# Side-chain replacements in a minibinder for mannose-6-phosphate isomerase

Target, mannose-6-phosphate isomerase from Desulfococcaceae: MEKISISDKLRTFDKYWQSKLVGEFNSQSVKLAKMKGEFDWHHHKTEDELFLILKGQLKVDFKNEYVTLNEGELFIVPRNRGHRLVAEQEVQLLVVEPKSTLNIERPQEENHADDDS

Starting minibinder, 75 residues: GLEGLSEEERKRRFIRLLQEAAREKFERNPNAPISLDLAYYGALAGITVEQAIRYKPEARRAVRALIRELRRAAQ

Co-folded model of the target and the binder:
Amino acid sequence: MEKISISDKLRTFDKYWQSKLVGEFNSQSVKLAKMKGEFDWHHHKTEDELFLILKGQLKVDFKNEYVTLNEGELFIVPRNRGHRLVAEQEVQLLVVEPKSTLNIERPQEENHADDDS
Amino acid sequence: GLEGLSEEERKRRFIRLLQEAAREKFERNPNAPISLDLAYYGALAGITVEQAIRYKPEARRAVRALIRELRRAAQ
Repeated sequence: MEKISISDKLRTFDKYWQSKLVGEFNSQSVKLAKMKGEFDWHHHKTEDELFLILKGQLKVDFKNEYVTLNEGELFIVPRNRGHRLVAEQEVQLLVVEPKSTLNIERPQEENHADDDS
Repeated sequence: GLEGLSEEERKRRFIRLLQEAAREKFERNPNAPISLDLAYYGALAGITVEQAIRYKPEARRAVRALIRELRRAAQ
């Protein structure tokens, strides 16, 4: 068993809307993510999600209300609840979600000029 | 047809359901990340949550392959 340095793990990736798995406990995955911009409306049918803000500010929009999360604040997004994520500046967060969640993340940048394929 | 479903056949159904769900999400918003509830689609395919988690790496590859094809076709 080893402790995990969140700051060290955050330095290992720079792309927005990607997550890095840092650990698992029981049936949950613990991930770190960086976000900037908007993640469009979505929901999770059977699973709650936990967000803990490490740096910056994240707005979680629901249909008729919103929640603003600052550093050190924690929020559990209920299952079956449509929401949108907005980060005007870079936000860094810890995410706890079930191992049974499959994420396909989009690269932060479209960079055709650098594509060698 | 034969209704005897092997674990392999149920796994193939599970992966196909995930690909269909991913296509729908891609078509709605090609630029958004995609999140899929494996427990939900596993239940529809007749597998347990533990099996769905065990199949996750293969499911990820199959869904990513489909998304790459959809992006290429949209260019």

The site comprised a target loop, Glu38 to Thr46, and a stretch from Lys99 to Arg106 containing a short strand. Binder residues 34 to 37 formed a strand paired with that one, while the binder's third helix lay against target Leu102 and Ile104. All structures and binding effects were computed, not measured. Each candidate was built on and compared with the best design so far, called the template.

## R60K

In the R60K candidate, predicted binding was about as strong as in the template, which stayed unchanged. Arg60, on the third helix, had rested on target Leu102 and hydrogen-bonded to the backbone of target Asn103. Lysine lost that bond but touched both Leu102 and Ile104, suggesting that either long side chain could cover this hydrophobic patch.

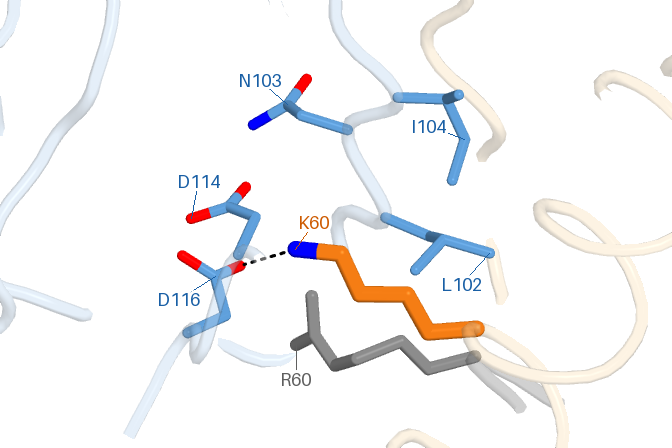
R60K near target Leu102, Asn103 and Ile104, with the old side chain gray, the new one orange and target residues blue. The close-ups each come from a single predicted structure, whose polar contacts are dashed; the text goes by what most predictions agree on, which may be fewer bonds.

## P33G and I34M

Modeled together, P33G and I34M appeared to enhance binding, and the candidate became the template. Pro33, in the loop before the binder's strand, had leaned on target Phe39. Gly33 instead made backbone hydrogen bonds with target Glu38 and Asp40. Met34 kept the strand pairing with target Ile104 and added side-chain contact.

Binder Lys25, Asn29 and Ala32 also gained contacts with the target loop, while binder Asp37 lost its bonds to target Thr46. Glycine's flexibility and free amide hydrogen, both lacking in proline, plausibly let the loops meet, though neither replacement was tested alone.

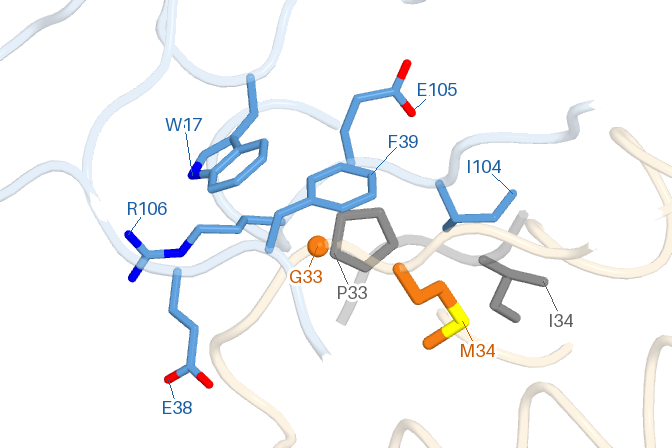
P33G and I34M near target Glu38, Phe39 and Ile104.

## L36F

The L36F candidate's affinity was estimated to be higher than the template's, so it was carried forward. This strand position kept its backbone and side-chain contacts with target Leu102, and the ring also reached target Ile104. Broader hydrophobic cover probably outweighed the losses, which included binder Met34's side-chain contact with Ile104.

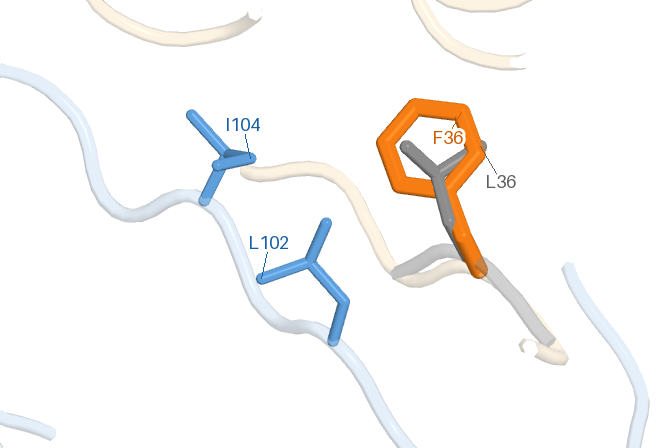
L36F beside target Leu102 and Ile104.

## G33F

With G33F, predicted binding was weaker than in the template. The ring touched target Phe39, Asn103 and Glu105, but the backbone bonds to target Glu38 and Asp40 disappeared. Binder Lys25, Arg28 and Asn29 lost polar contacts with the same loop. A bulky side chain seemed to hold the loops apart.

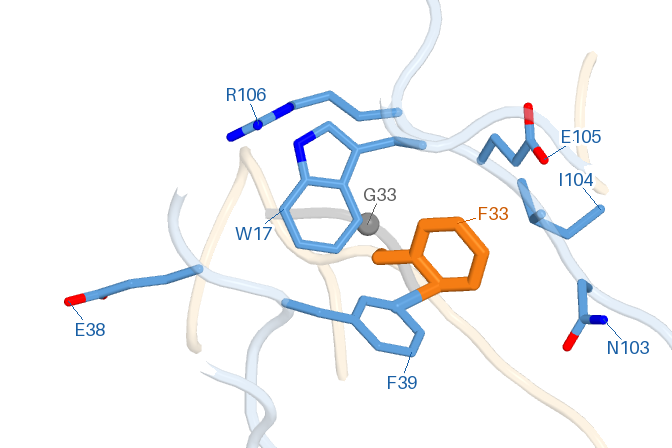
G33F near target Glu38, Phe39, Asn103 and Glu105.

## K25R

K25R appeared to leave modeled binding unaffected and was not kept. Lys25, on the first helix, had hydrogen-bonded to the backbone of target Trp41, whereas arginine only grazed target residues 40 to 42. That bond therefore seemed dispensable by itself.

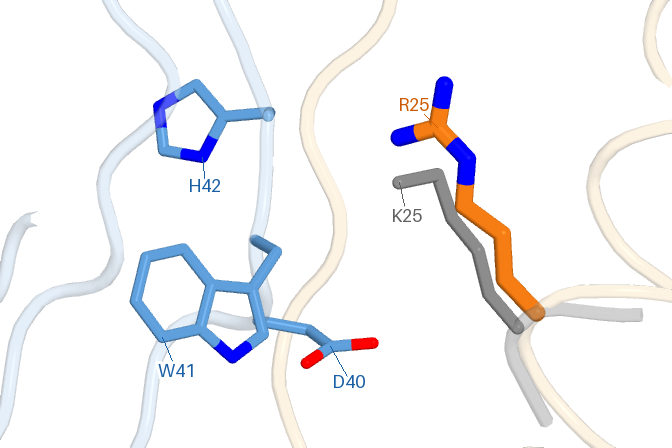
K25R beside target Asp40, Trp41 and His42.

## A32R

Estimated affinity for A32R fell far below the template's. Ala32, in the binder loop, had nestled against target Glu38 and Asp40. Arginine touched only Asp40, and binder Lys25, Arg28 and Asn29 again lost their bonds to the target loop. Although a positive charge might suit these acidic neighbors, there was probably too little room.

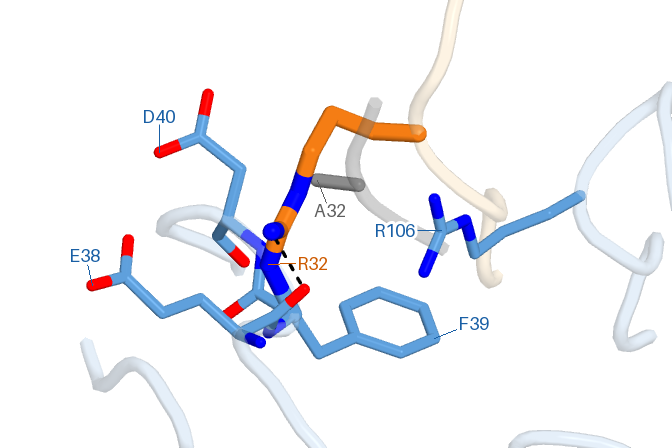
A32R near target Glu38 and Asp40.

## V63G

In the V63G candidate, predicted binding was much weaker, and no reliable bound arrangement emerged. Val63, on the third helix, had sat against target Ile104. Glycine removes that hydrophobic surface and tends to destabilize helices, so either effect could have been responsible.

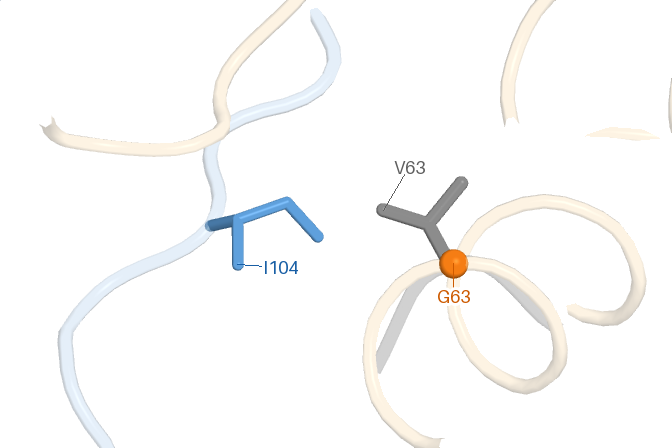
V63G near target Ile104, with the variant laid onto the earlier design's pose.

## M34I and R60K

Combining M34I with R60K appeared to make little difference to modeled binding, and the template stood. Ile34 preserved the backbone pairing with target Ile104. Lys60 stayed on target Leu102 and added a hydrogen bond to the backbone of target Ser117. Both conservative replacements retained the existing contacts, which may explain the tie.

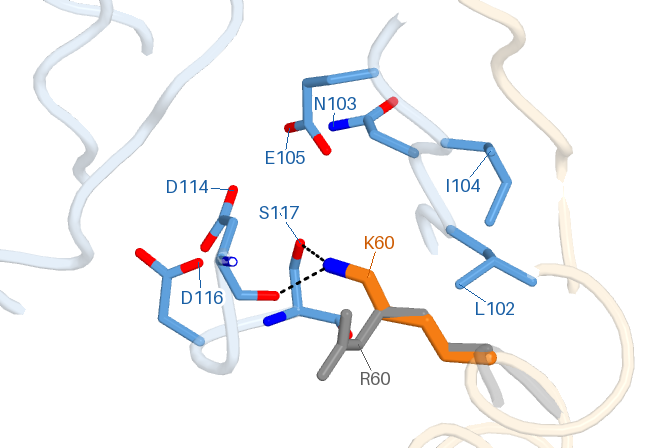
R60K near target Leu102, Ile104 and Ser117.

## F36L, Y40F and R72D

The affinity of the F36L, Y40F and R72D candidate was estimated to be lower than the template's. Leu36 held target Leu102 but no longer reached target Ile104. Phe40, on the second helix, only brushed target Lys45, as tyrosine had, and binder position 72 had no consistent target contact with either residue. Losing the ring at position 36 was a plausible cause, consistent with L36F, but was not isolated here.

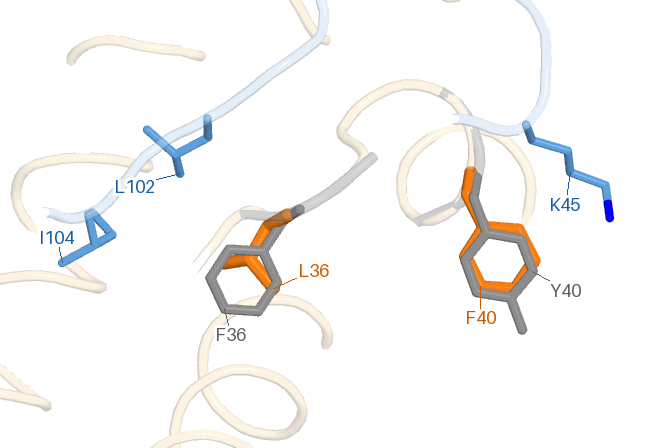
F36L and Y40F near target Lys45, Leu102 and Ile104.

## N29Q and M34R

With N29Q and M34R, predicted binding weakened. Asn29, in the binder loop, had hydrogen-bonded to target Glu38, whereas the longer glutamine merely rested on target Asp40. Arg34 maintained the strand pairing, but binder Ala32 and Gly33 lost their contacts with Glu38. Either replacement could have disturbed the fit between the loops.

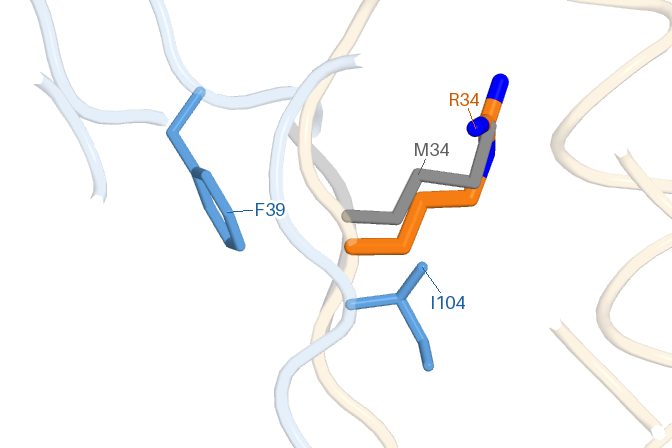
M34R near target Phe39 and Ile104.

## M34I and L38M

M34I with L38M appeared to leave modeled binding unchanged, and neither was kept. At the start of the second helix, Met38 reproduced leucine's backbone bond to target Ser100 and its contact with target Ser100 and Leu102. Ile34 paired as before. A new salt bridge from binder Arg60 to target Asp116 brought no evident benefit.

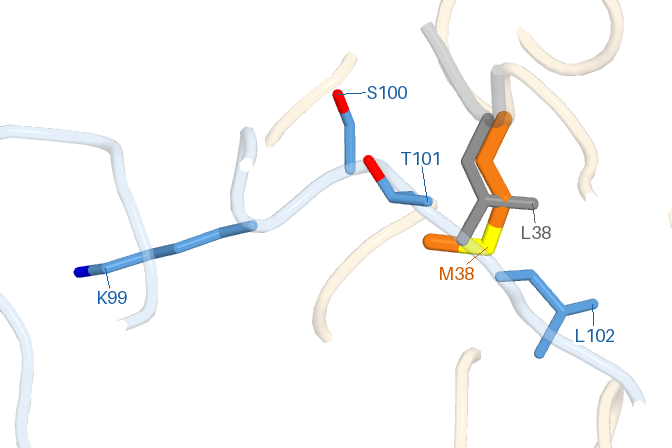
L38M beside target Ser100, Thr101 and Leu102.

## K25S, M34I and L38M

Estimated affinity for K25S, M34I and L38M was close to the template's, so the template remained. Ser25 hydrogen-bonded to target Asp40 in place of lysine's bond to target Trp41, while Ile34 and Met38 behaved as in the previous candidate. Binder position 25 thus seemed to tolerate quite different polar side chains.

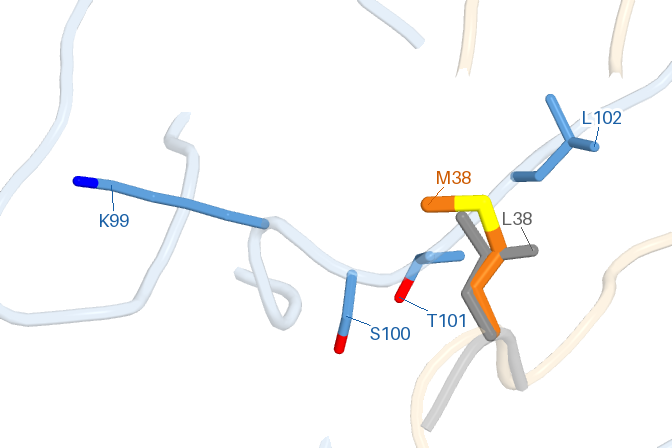
L38M near target Lys99, Ser100 and Leu102.

## Q19I, L38M and K56R

In the Q19I, L38M and K56R candidate, predicted binding was weaker than in the template. Position 19, on the first helix, had no lasting target contact, and Met38 kept leucine's contacts. On the third helix, Lys56 had bonded to the backbones of target Lys99 and Thr101. Arginine kept only the former bond, although it avoided lysine's closeness to the like-charged target Lys31. Since L38M had been tolerated, the lost bond was a reasonable suspect, but Q19I could not be excluded.

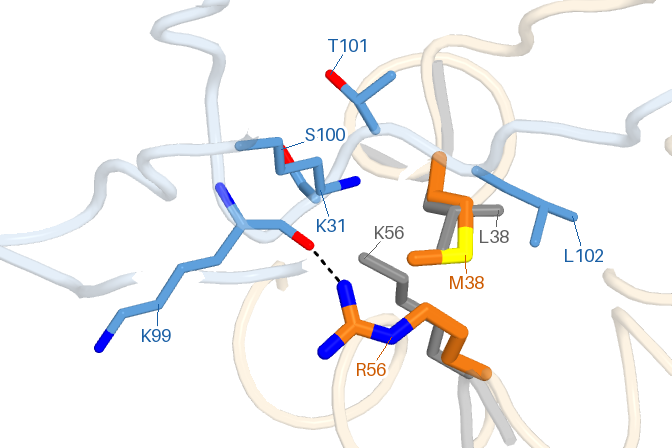
K56R and L38M near target Lys31, Lys99, Thr101 and Leu102.

## A32Y

A32Y appeared to impair modeled binding. Like arginine, tyrosine touched target Asp40 but lost target Glu38, as did binder Asn29 and Gly33. Two chemically different large residues had now weakened the prediction here, pointing to size as the problem.

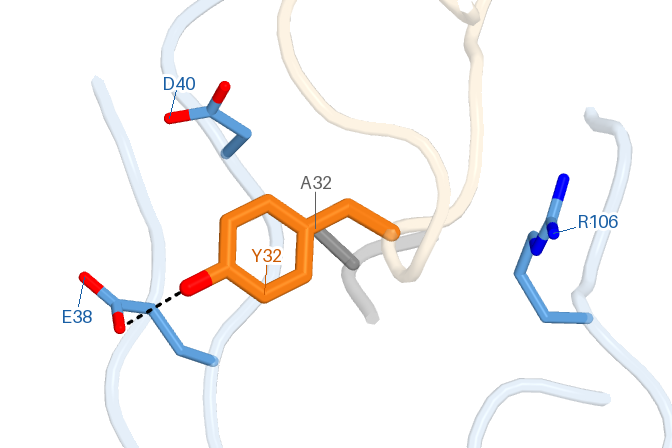
A32Y near target Glu38, Asp40 and Arg106.

## A39L and R60L

The A39L and R60L candidate's affinity was estimated to be far lower than the template's. Leu39, on the second helix, pressed on target Ser100, which alanine had scarcely reached, and Leu60 still touched target Leu102. The binder shifted, and its Lys25, Arg28 and Asn29 lost their bonds to the target loop. Crowding at position 39 or the loss of a positive charge near the target's acidic tail could have been the cause.

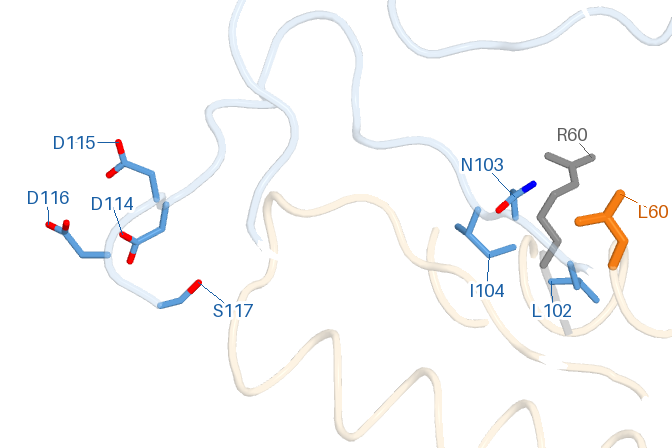
R60L near target Leu102, Asp114, Asp115 and Asp116.

## N31F and F36I

With N31F and F36I, predicted binding fell below the template's. Binder loop position 31 made only glancing contact before and after. Ile36 retained the backbone pairing but lost side-chain contact with both target Leu102 and Ile104. Its branched shape probably covered them poorly, though the two replacements were not separated.

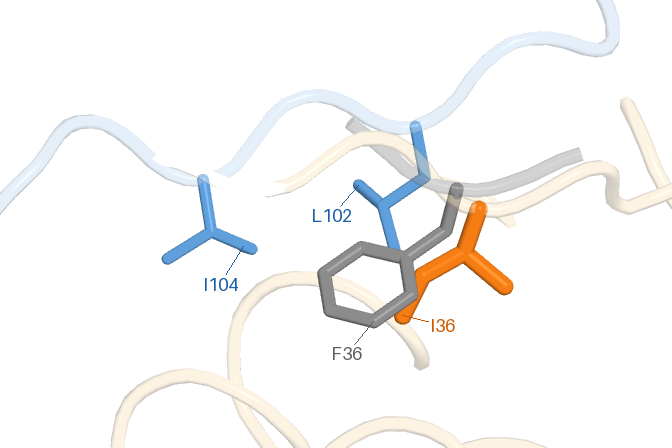
F36I beside target Leu102 and Ile104.

## M34I, F36L and Y40E

Together, M34I, F36L and Y40E appeared to enhance modeled binding, and this candidate became the template. Ile34 and Leu36 maintained the strand pairing, although Leu36 gave up contact with target Ile104. Binder Tyr40 had only skimmed target Lys45, whereas Glu40 hydrogen-bonded to target His43. M34I had appeared in neutral candidates and F36L in a weaker one, so a carboxylate facing this histidine- and lysine-bearing loop was the likeliest source of the gain, though it was never tested alone.

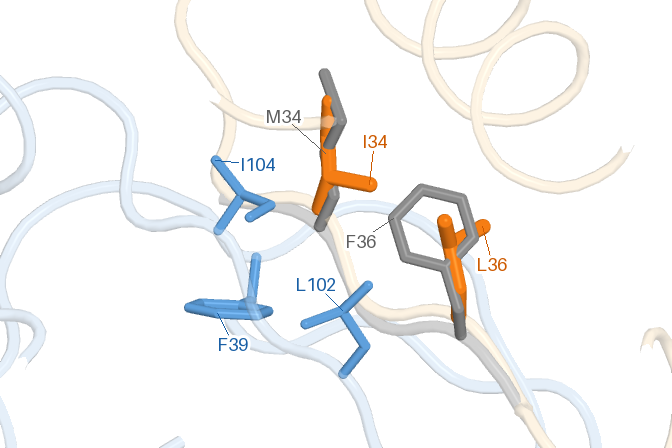
F36L and M34I near target Phe39, Leu102 and Ile104.

## A32S, D37E and R71Y

Estimated affinity for A32S, D37E and R71Y was lower than the new template's. Ser32 hydrogen-bonded to the backbone of target Asp40 but lost target Glu38, and binder Gly33 lost its own bond to Asp40. Glu37, on the strand, kept aspartate's bond to the backbone of target Lys45. Tyr71, on the third helix, ended a like-charge approach to target Arg106 and touched target Pro107 and Gln108. Binder Glu40 also gained a salt bridge to target Lys45. The disturbed loop fit may have outweighed these gains, but no single replacement could be blamed.

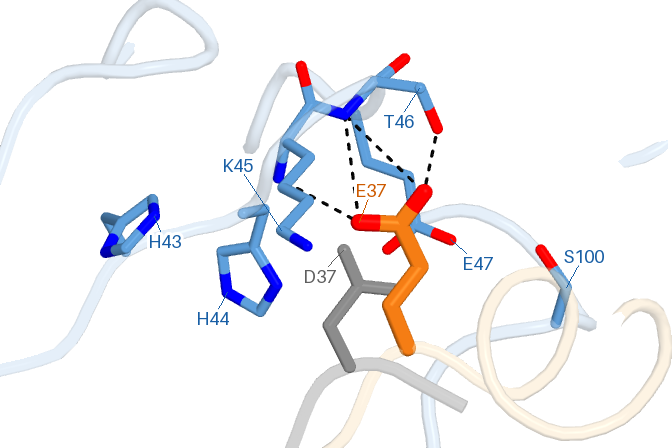
D37E near target His44, Lys45 and Thr46.

## What the predictions favored

The best design was the M34I, F36L and Y40E candidate: GLEGLSEEERKRRFIRLLQEAAREKFERNPNAGISLDLAEYGALAGITVEQAIRYKPEARRAVRALIRELRRAAQ

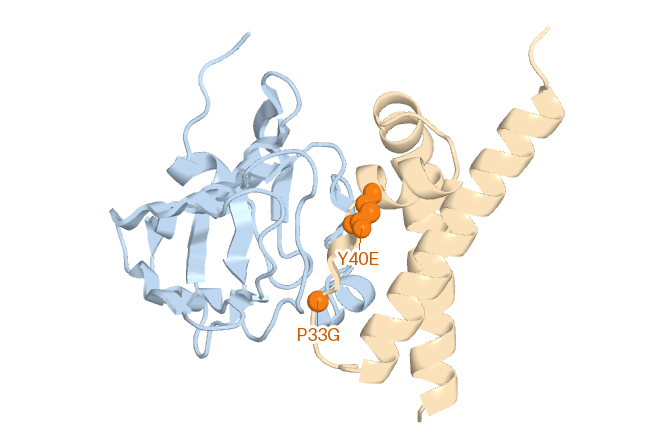
The whole final complex, with the target pale blue, the binder pale orange and side chains that differ from the start as orange spheres.

With positions 34 and 36 back at their original residues, it differed from the start only by P33G and Y40E. It was predicted to bind far better, with a confidently modeled interface.

The predictions favored backbone pairing of binder residues 34, 36 and 38 with target Ile104, Leu102 and Ser100, backed by hydrophobic side chains. Isoleucine or methionine served at 34, leucine or methionine at 38, and valine at 63. At 36, phenylalanine beat leucine in a direct comparison but was not tried alongside Glu40.

Against the target loop, they favored a small Ala32 and Gly33, with Asn29 bonding to target Glu38 and binder Glu40 reaching target His43. Lys56 bonded to the target backbone, position 60 accepted arginine or lysine, and position 25 tolerated varied polar residues.

The clearest things to avoid were bulk at 32 or 33 and glycine at 63. Ile36, Leu39, Arg56 and Leu60 also merited caution, although each was seen only alongside other replacements.